The target was a DUF6894 domain-containing protein from Microvirga: MPKYFFNIVLDGQSTLDGLGQPFPDEITARAHARHLTLLLADRCRDPMNSFVAVSGMDGRLIFKVAFQPSETQT

The starting antibody Fv, with its heavy chain (HC) and light chain (LC) each numbered sequentially, was: VH: QVQLQQSGAELVKPGASVKLSCTPSGFSFDDADIQWVKQRPEQGLEWIGRIFPKNGNTKYDPKFQGKATITADTSSNTAYLQLSSLTSEDTAVYYCASLDWGYEDFNISVYWGQGTTVTVSS VL: DIEMTQSPSSLGVSVGEKVTMSCKSSQNLFNIFNQKNGLAWYQQKPGQSPKLLIYWASTRASGVPDRFTGTGSGTDFTLTISSVKAEDLAVYYCQQLLTLPFTFGAGTKLELK

This is the structural model for those sequences.
């Protein structure tokens, strides 16, 4: 089962995934990346500089998932 | 049953190079994470680096940069550790280990080879 | 690099005693990607390869007896052997599995008195 590496950039601060995590395919890995953005949403102050970058075992970027903005002030 | 078979003991002269082998069985080499660990006599464990055999991607501890070269050959299901410019500091047992972990349960398995003793003598 | 500090370096015990040993990391080992502490414990008996005992700080590997317990989180971790047996004479190593390089502690040697 291929491994995916989830590198989190939160408000310009990087957290690198040293171990990786196995997923059956890119679709499930992308779902996990979206889950991470939701899990960390309350810590995100700057969505423009925040994302999860997912790379494969060869170290190449596959995709990024942006953080959603904080709920709208109204 | 998972096993990691390592090559036999090496007696080598300073300045030479040596290439150690690690042949896993009982699991998929394509998805393997093969790591190398050094242990000097009466000393602790030192992480050298790892390779993903499927694509040859390697990472090293910076202190082994230039000393160690990790490679893999998927046709023979074998990983290699090459040590260059040998000195007495390279006298150690060298282990290969395979790290694997589960998609949903996060269960980790770590399998160790039996170790290869390298002795660098003048 | 994350520095791993183990204490004590050696420990003399009698069969049947409870033993604790410490592993401290220079950085928090909480892995945000899987919500677990990236800390493993290994046992190495004389003349043998290391053997995985505990992973994610507190999960026993398959086949490891219940007398081995890992606890702790963040930067402070403990391995406990509830009632030492003669076959537990070994060096115990911790290793962080958070960021490369995956560094080990220097080990705690368990000896019979």
């Amino acid at each position: 089962m291929p491994k995916y590496f989830f590198n989190i950039v939160l408000d310009g601060q990087s957290t690198l995934d040293g171990l990786g995590q196995p997923f059956p395919d890119e679709i499930t890995a992308r779902a996990h990346a979206r889950h991470l953005t939701l899990l960390l949403a309350d810590r995100c102050r700057d969505p423009m500089n925040s994302f999860v970058a997912v790379s494969g075992m060869d170290g190449r970027l596959i995709f990024k998932v942006a953080f959603q903005p904080s709920e709208t002030q109204t | 049953q998972v096993q990691l078979q390592q090559s036999g003991a090496e007696l080598v002269k300073p300045g030479a190079s040596v290439k150690l082998s690690c042949t896993p069985s009982g699991f998929s080499f394509d998805d393997a994470d093969i790591q190398w660990v050094k242990q000097r006599p009466e000393q602790g464990l030192e992480w050298i680096g790892r390779i993903f055999p499927k694509n040859g991607n390697t990472k090293y501890d910076p202190k082994f940069q230039g000393k160690a070269t990790i490679t893999a050959d998927t046709s023979s299901n074998t990983a290699y550790l090459q040590l260059s410019s040998l000195t007495s500091e390279d006298t150690a047992v060298y282990y290969c280990a395979s790290l694997d972990w589960g998609y949903e349960d996060f269960n980790i398995s770590v399998y160790w080879g039996q170790g290869t003793t390298v002795t660098v003598s003048s | 690099d994350i520095e791993m500090t183990q204490s004590p370096s050696s420990l003399g015990v009698s069969v049947g005693e409870k033993v604790t040993m410490s592993c401290k990391s220079s950085q928090n080992l909480f892995n945000i990607f899987n919500q677990k502490n990236g800390l493993a414990w290994y046992q190495q008996k004389p003349g043998q390869s290391p053997k995985l005992l505990i992973y994610w700080a507190s999960t026993r590997a398959s086949g490891v007896p219940d007398r081995f317990t890992g606890t702790g989180s963040g930067t402070d971790f403990t391995l406990t052997i509830s009632s030492v047996k003669a076959e537990d004479l070994a060096v115990y190593y911790c290793q962080q599995l958070l960021t490369l390089p995956f560094t080990f502690g220097a080990g705690t040697k368990l000896e019979l008195k």

All structures and effects on binding described here were predicted by a model, not measured in a laboratory.

## Mutant 1

HC phenylalanine 52 to leucine, glycine 102 to aspartate and tyrosine 103 to phenylalanine were combined with LC phenylalanine 33 to tyrosine. This mutant ranked far worse than the starting design.

Originally, HC Phe52 in CDR-H2 lay against target Phe5 and Met57. In CDR-H3, Gly102 grazed target Pro22, while Tyr103 covered target Met1, Pro22, Phe23 and Pro24. LC Phe33 in CDR-L1 nestled among target Phe6, Ile8, Thr15, Leu16 and Asp17. The mutant could not be placed reliably on the target, so no single lost contact could be blamed.

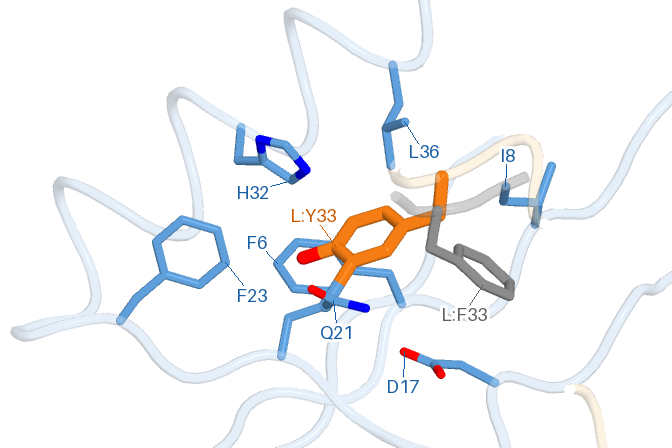
LC phenylalanine 33 to tyrosine, with the old side chain gray, the new one orange and target residues, including Phe6, Ile8 and His32, blue. These views use one predicted model apiece and draw its polar contacts as dashes; the text counts only contacts that most of the models share.

## Mutant 2

Changing HC tyrosine 103 to isoleucine and LC leucine 98 to tyrosine was predicted to be very harmful relative to the start.

No dependable binding mode emerged. Isoleucine may have been a poor substitute for a flat ring against target Pro22 through Pro24. LC Leu98 in CDR-L3 had formed a backbone-to-backbone hydrogen bond with target Gly18, which a bulkier side chain could also have disturbed.

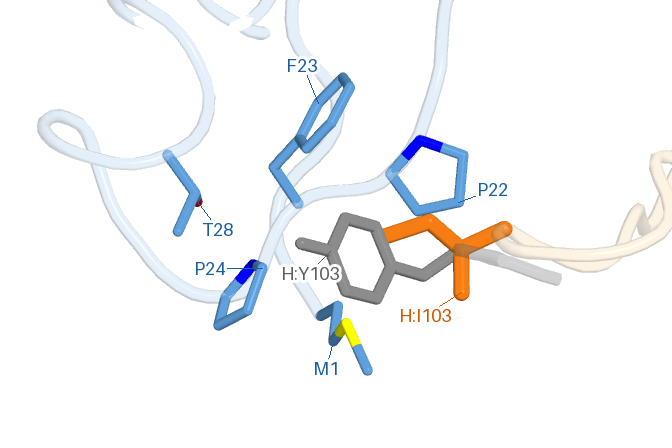
HC tyrosine 103 to isoleucine, beside target Met1, Pro22, Phe23 and Pro24.

## Mutant 3

HC aspartate 31 to isoleucine, paired with HC phenylalanine 52 to leucine, had a negative predicted effect compared with the start.

Asp31 in CDR-H1 had touched target Met1 and hydrogen-bonded to its backbone. An isoleucine side chain cannot form hydrogen bonds, and leucine offers target Phe5 and Met57 less surface than phenylalanine. Either might have mattered, but the new pose was too uncertain to tell.

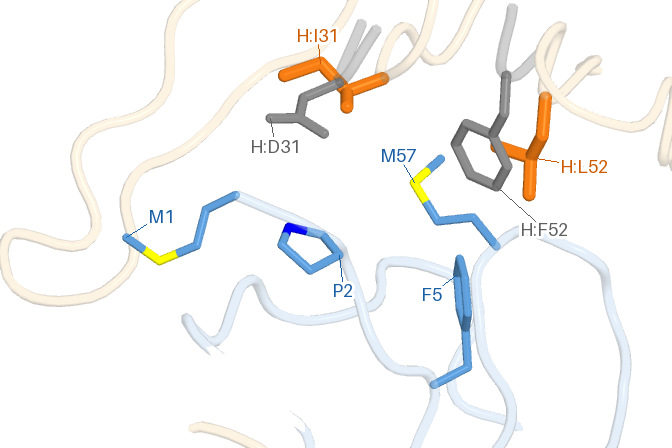
HC phenylalanine 52 to leucine and aspartate 31 to isoleucine, with target Met1, Pro2, Phe5 and Met57.

## Mutant 4

With HC aspartate 31 to serine and LC phenylalanine 102 to histidine, the antibody ranked far worse, leaving the start as the best design so far.

LC Phe102 in CDR-L3 had rested on target Gly18 and Leu19, a patch that probably suited polar histidine less well. Serine might also have altered the contact with target Met1. The model settled on no clear arrangement that could separate these explanations.

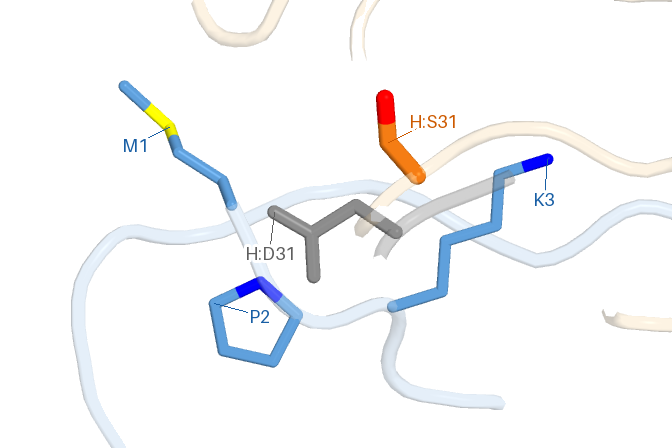
HC aspartate 31 to serine, near target Met1, Pro2 and Lys3.

## Mutant 5

HC phenylalanine 29 to tyrosine and HC asparagine 107 to lysine were together predicted to be helpful, and this became the best design so far.

Neither position, in CDR-H1 and CDR-H3 respectively, touched the target consistently before or after. Elsewhere, HC Asp31 gained contacts with target Pro2 and Met57 and a hydrogen bond from its backbone to target Lys3, while HC Asp33 lost its salt bridge to that lysine. The benefit may have come indirectly, through the way the loops sat.

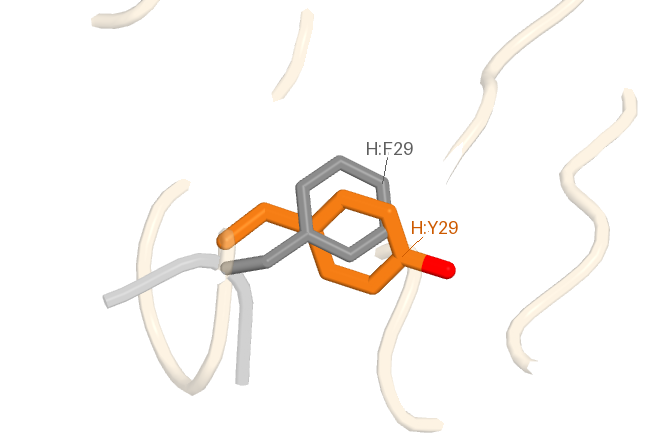
HC phenylalanine 29 to tyrosine, with no target residue close enough to draw.

## Mutant 6

HC tryptophan 101 to serine came with LC phenylalanine 102 to asparagine. The pair ranked worse than mutant 5.

Trp101 in CDR-H3 had spread across target Lys3 and Leu19 through Pro22, whereas serine reached only Pro22. LC Asn102 merely brushed target Leu19. Both mutations thus stripped aromatic cover from that leucine, a plausible cost that a new contact between HC Phe106 and target Gln21 apparently did not repay.

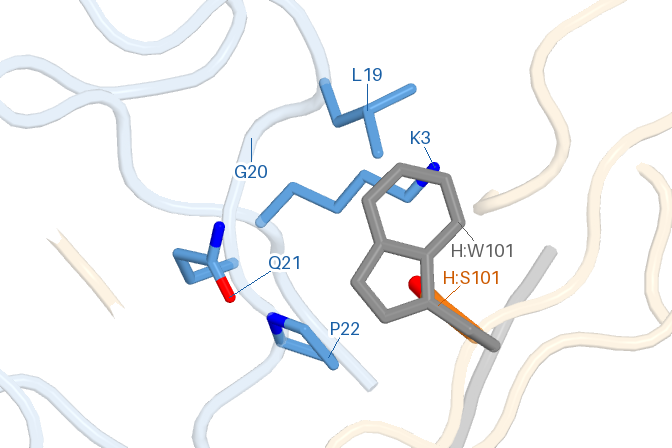
HC tryptophan 101 to serine, with target Lys3 and Leu19 through Pro22.

## Mutant 7

For HC phenylalanine 52 to glycine plus LC leucine 98 to asparagine, the predicted effect was strongly negative against mutant 5.

The complex could not be modelled with confidence. HC Phe52 had pressed against target Lys3, Phe5 and Met57, while LC Leu98 only skimmed target Gly18 and Leu19. Removing the ring therefore seemed the likelier cause, although it was not tested alone.

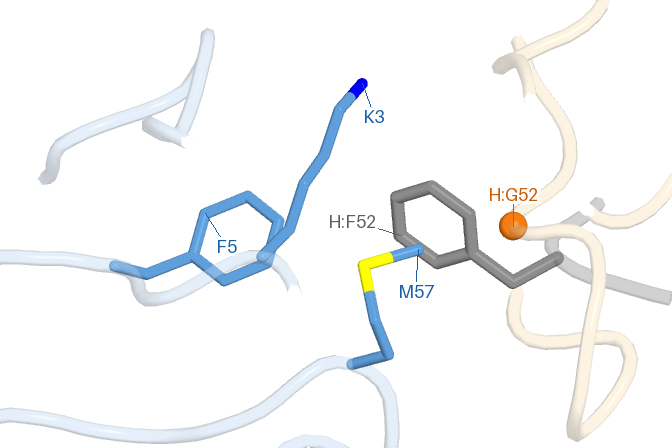
HC phenylalanine 52 to glycine, facing target Lys3, Phe5 and Met57.

## Mutant 8

The combination of HC phenylalanine 52 to tryptophan and LC asparagine 34 to histidine ranked far worse than mutant 5.

Tryptophan kept the same target partners, and LC His34 in CDR-L1 settled on target Leu19, which asparagine had hardly reached. However, HC Asn57 lost its hydrogen bond to the backbone of target Met57, bonding to that of Asp58 instead, and LC Phe33 traded target Thr15 for Leu36. The larger side chains may have shifted the overall fit, though the local contacts did not explain so large a drop.

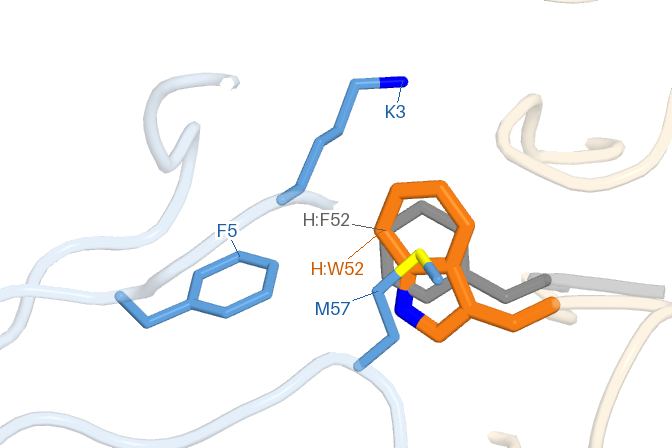
HC phenylalanine 52 to tryptophan, facing target Lys3, Phe5 and Met57.

## Mutant 9

HC phenylalanine 106 to leucine and LC glutamine 35 to glycine were predicted to be harmless but brought no clear gain, so mutant 5 remained the best design so far.

In CDR-H3, leucine made fuller contact with target Gln21 than the ring had. In CDR-L1, glycine gave up a faint touch on target Leu39. Either these contacts mattered little or their effects cancelled.

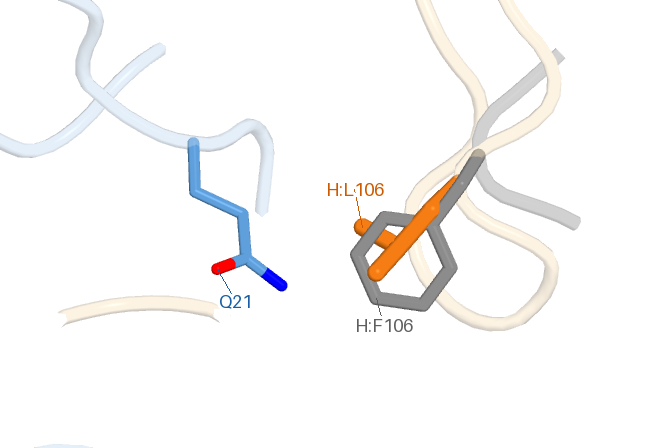
HC phenylalanine 106 to leucine, next to target Gln21.

## Mutant 10

HC asparagine 57 to leucine was joined by HC leucine 99 to tyrosine, with a strongly negative predicted effect relative to mutant 5.

Leu57 in CDR-H2 still touched target Asp58 but could not reproduce asparagine's hydrogen bond to the target Met57 backbone. Tyr99 in CDR-H3 lost the light contact with target Leu19, and a salt bridge between HC Asp100 and target Lys3 also disappeared. A greasy side chain beside a charged residue, or extra bulk in CDR-H3, could have been responsible.

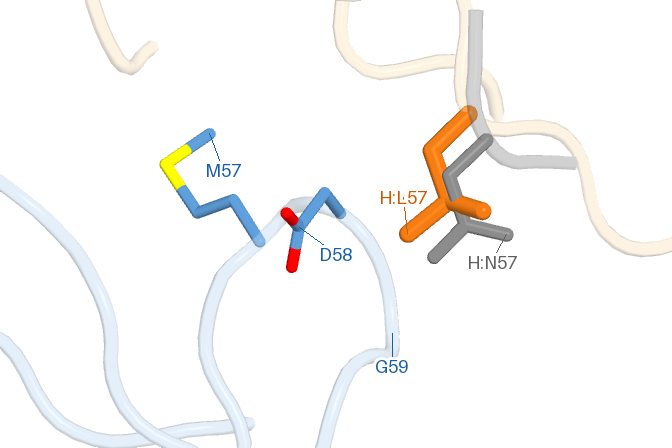
HC asparagine 57 to leucine, alongside target Met57, Asp58 and Gly59.

## Mutant 11

Introducing HC serine 28 to threonine and HC isoleucine 108 to phenylalanine gave a design that ranked better than mutant 5. Both mutations were carried forward.

These CDR-H1 and CDR-H3 positions had no lasting target contact in either form. HC Phe106 now leaned on target Gln21 and LC Ile32 on target Thr15, while target Lys3 lost its contact with HC Phe52 and its salt bridge with HC Asp100. An effect on loop shape was possible, but the contacts gave no clear explanation.

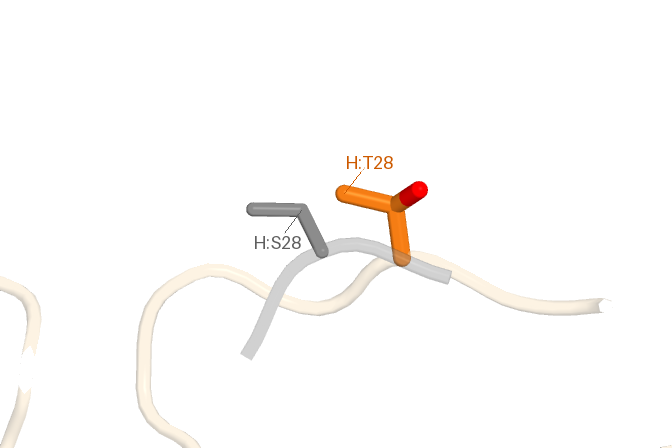
HC serine 28 to threonine, with no target residue near enough to show.

## Mutant 12

LC phenylalanine 33 to tyrosine and LC tryptophan 56 to tyrosine were predicted to be very harmful when added to mutant 11.

LC Tyr33 kept the hydrogen bond from its backbone to target His32, added one to the target Phe6 backbone and reached target Leu36, but let go of target Thr15 and Leu16. In CDR-L2, Tyr56 lost tryptophan's contact with target Leu19. The lost packing may have outweighed the new hydrogen bonding.

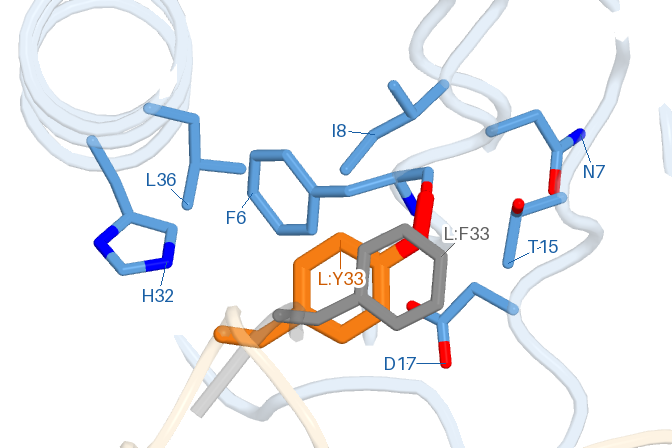
LC phenylalanine 33 to tyrosine, among target Phe6, Ile8, Thr15, Asp17, His32 and Leu36.

## Mutant 13

The HC received aspartate 30 to serine, aspartate 31 to glycine, asparagine 55 to serine and serine 109 to lysine. The predicted effect was positive, and this replaced mutant 11 as the best design so far.

Unlike the aspartate before it, HC Ser30 touched target Met1 and hydrogen-bonded to its backbone. HC Gly31 gave up aspartate's packing but bonded through its own backbone to target Met1 and Lys3. In CDR-H2, Ser55 stayed against target Asp58 and added a hydrogen bond to the target Met57 backbone. Position 109 in CDR-H3 still made no steady contact, and the salt bridge from HC Asp100 to target Lys3 returned. Smaller residues perhaps let the loops approach the target backbone more closely, although no mutation could be credited individually.

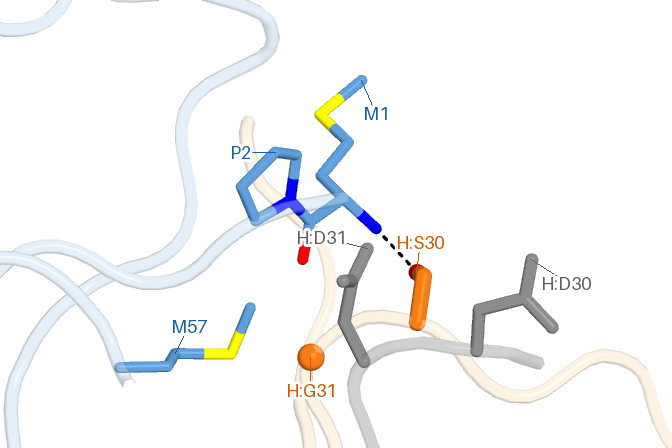
HC aspartate 31 to glycine and aspartate 30 to serine, with target Met1, Pro2 and Met57.

## Mutant 14

HC arginine 50 to phenylalanine with HC phenylalanine 106 to tyrosine ranked worse than mutant 13.

Arg50 in CDR-H2 had just reached target Phe5, and its replacement made no stable contact. HC Tyr106 grazed target Gln21 much as phenylalanine had. Such small differences did not account for the result.

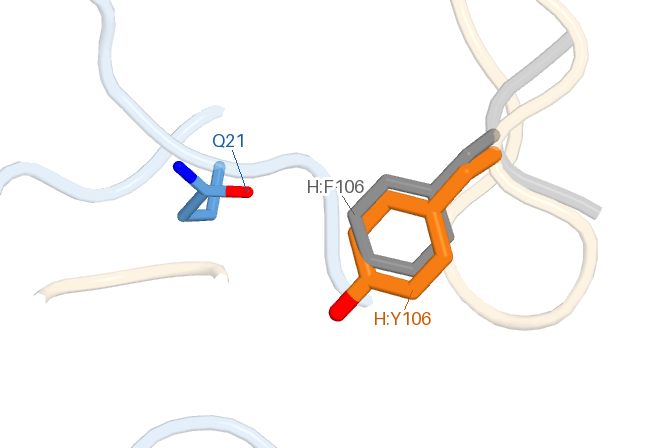
HC phenylalanine 106 to tyrosine, next to target Gln21.

## Mutant 15

Adding HC glycine 102 to serine and LC leucine 97 to asparagine to mutant 13 was predicted to be very harmful.

LC Asn97 in CDR-L3 still met target Leu19, but with a polar amide in place of a hydrocarbon. HC Ser102 lost glycine's slight contact with target Pro22, and HC Ser30 and Gly31 lost their hydrogen bonds to target Met1. A poorer hydrophobic match, or a loop that needed glycine's flexibility, might explain the decline.

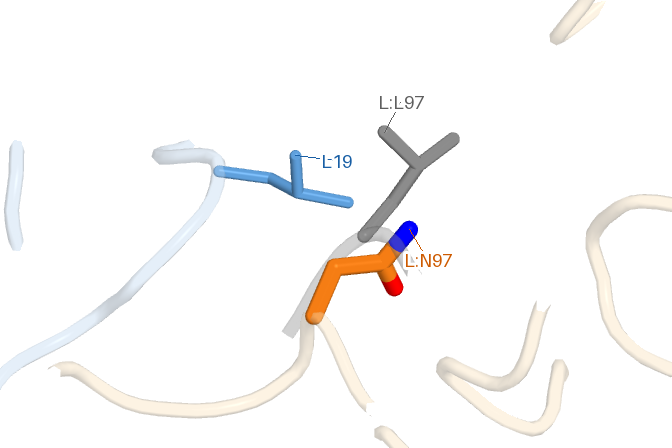
LC leucine 97 to asparagine, beside target Leu19.

## Mutant 16

HC arginine 50 to isoleucine and HC tyrosine 103 to isoleucine together ranked far worse than mutant 13.

No trustworthy pose was found. HC Arg50 had been only marginally in touch with target Phe5, whereas HC Tyr103 had covered target Met1, Phe23 and Pro24. As in mutant 2, losing that ring was a reasonable suspect, but again it came with another mutation.

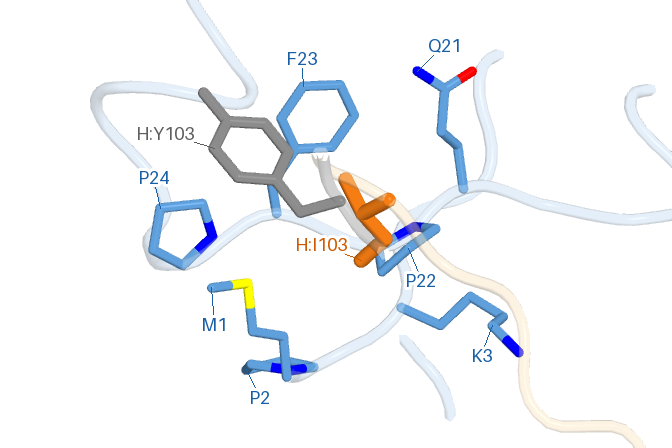
HC tyrosine 103 to isoleucine, laid onto the earlier design's pose near target Met1, Pro22, Phe23 and Pro24.

## What the predictions favored

Mutant 13 was the best design overall and ranked far better than the start. It carried the HC mutations of mutants 5, 11 and 13, with the LC unchanged: VH: QVQLQQSGAELVKPGASVKLSCTPSGFTYSGADIQWVKQRPEQGLEWIGRIFPKSGNTKYDPKFQGKATITADTSSNTAYLQLSSLTSEDTAVYYCASLDWGYEDFKFKVYWGQGTTVTVSS VL: DIEMTQSPSSLGVSVGEKVTMSCKSSQNLFNIFNQKNGLAWYQQKPGQSPKLLIYWASTRASGVPDRFTGTGSGTDFTLTISSVKAEDLAVYYCQQLLTLPFTFGAGTKLELK

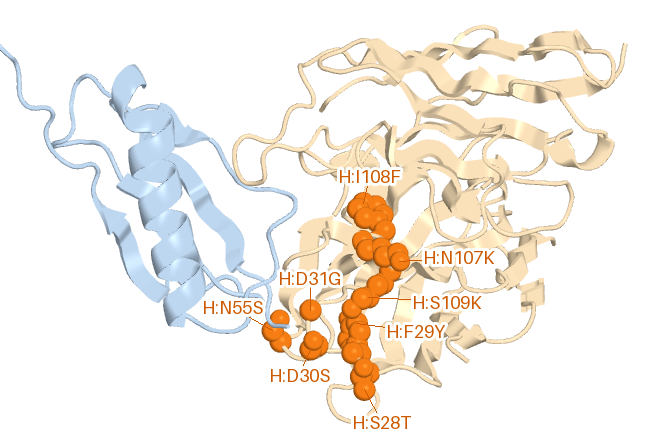
The whole final complex, with the target pale blue, the binder pale orange and side chains that differ from the start as orange spheres.

In this confidently modelled interface, target Leu19 was surrounded by HC Trp101 and LC Trp56, Leu97 and Phe102, and the predictions favored keeping all of them large and hydrophobic. They also favored phenylalanine at HC 52 against target Phe5 and Met57, tyrosine at HC 103 over target Met1, Phe23 and Pro24, and phenylalanine at LC 33 among target Phe6, Ile8 and Thr15 through Asp17.

Around those anchors, the preferred residues were small or polar and hydrogen-bonded to the target backbone: HC Ser30 and Gly31 at target Met1, and HC Ser55 and Asn57 at target Met57. HC Asp100 paired with target Lys3, although one improvement came despite losing that bridge. Every improvement included mutations at HC loop positions with no steady target contact, which made such sites look worth varying.

Because mutations always came in groups, these preferences remained inferences. On that footing, the predictions argued against shrinking the aromatic anchors, swapping them even for similar rings, putting polar side chains in place of the hydrophobic ones around target Leu19, or trading established packing for an extra hydrogen bond.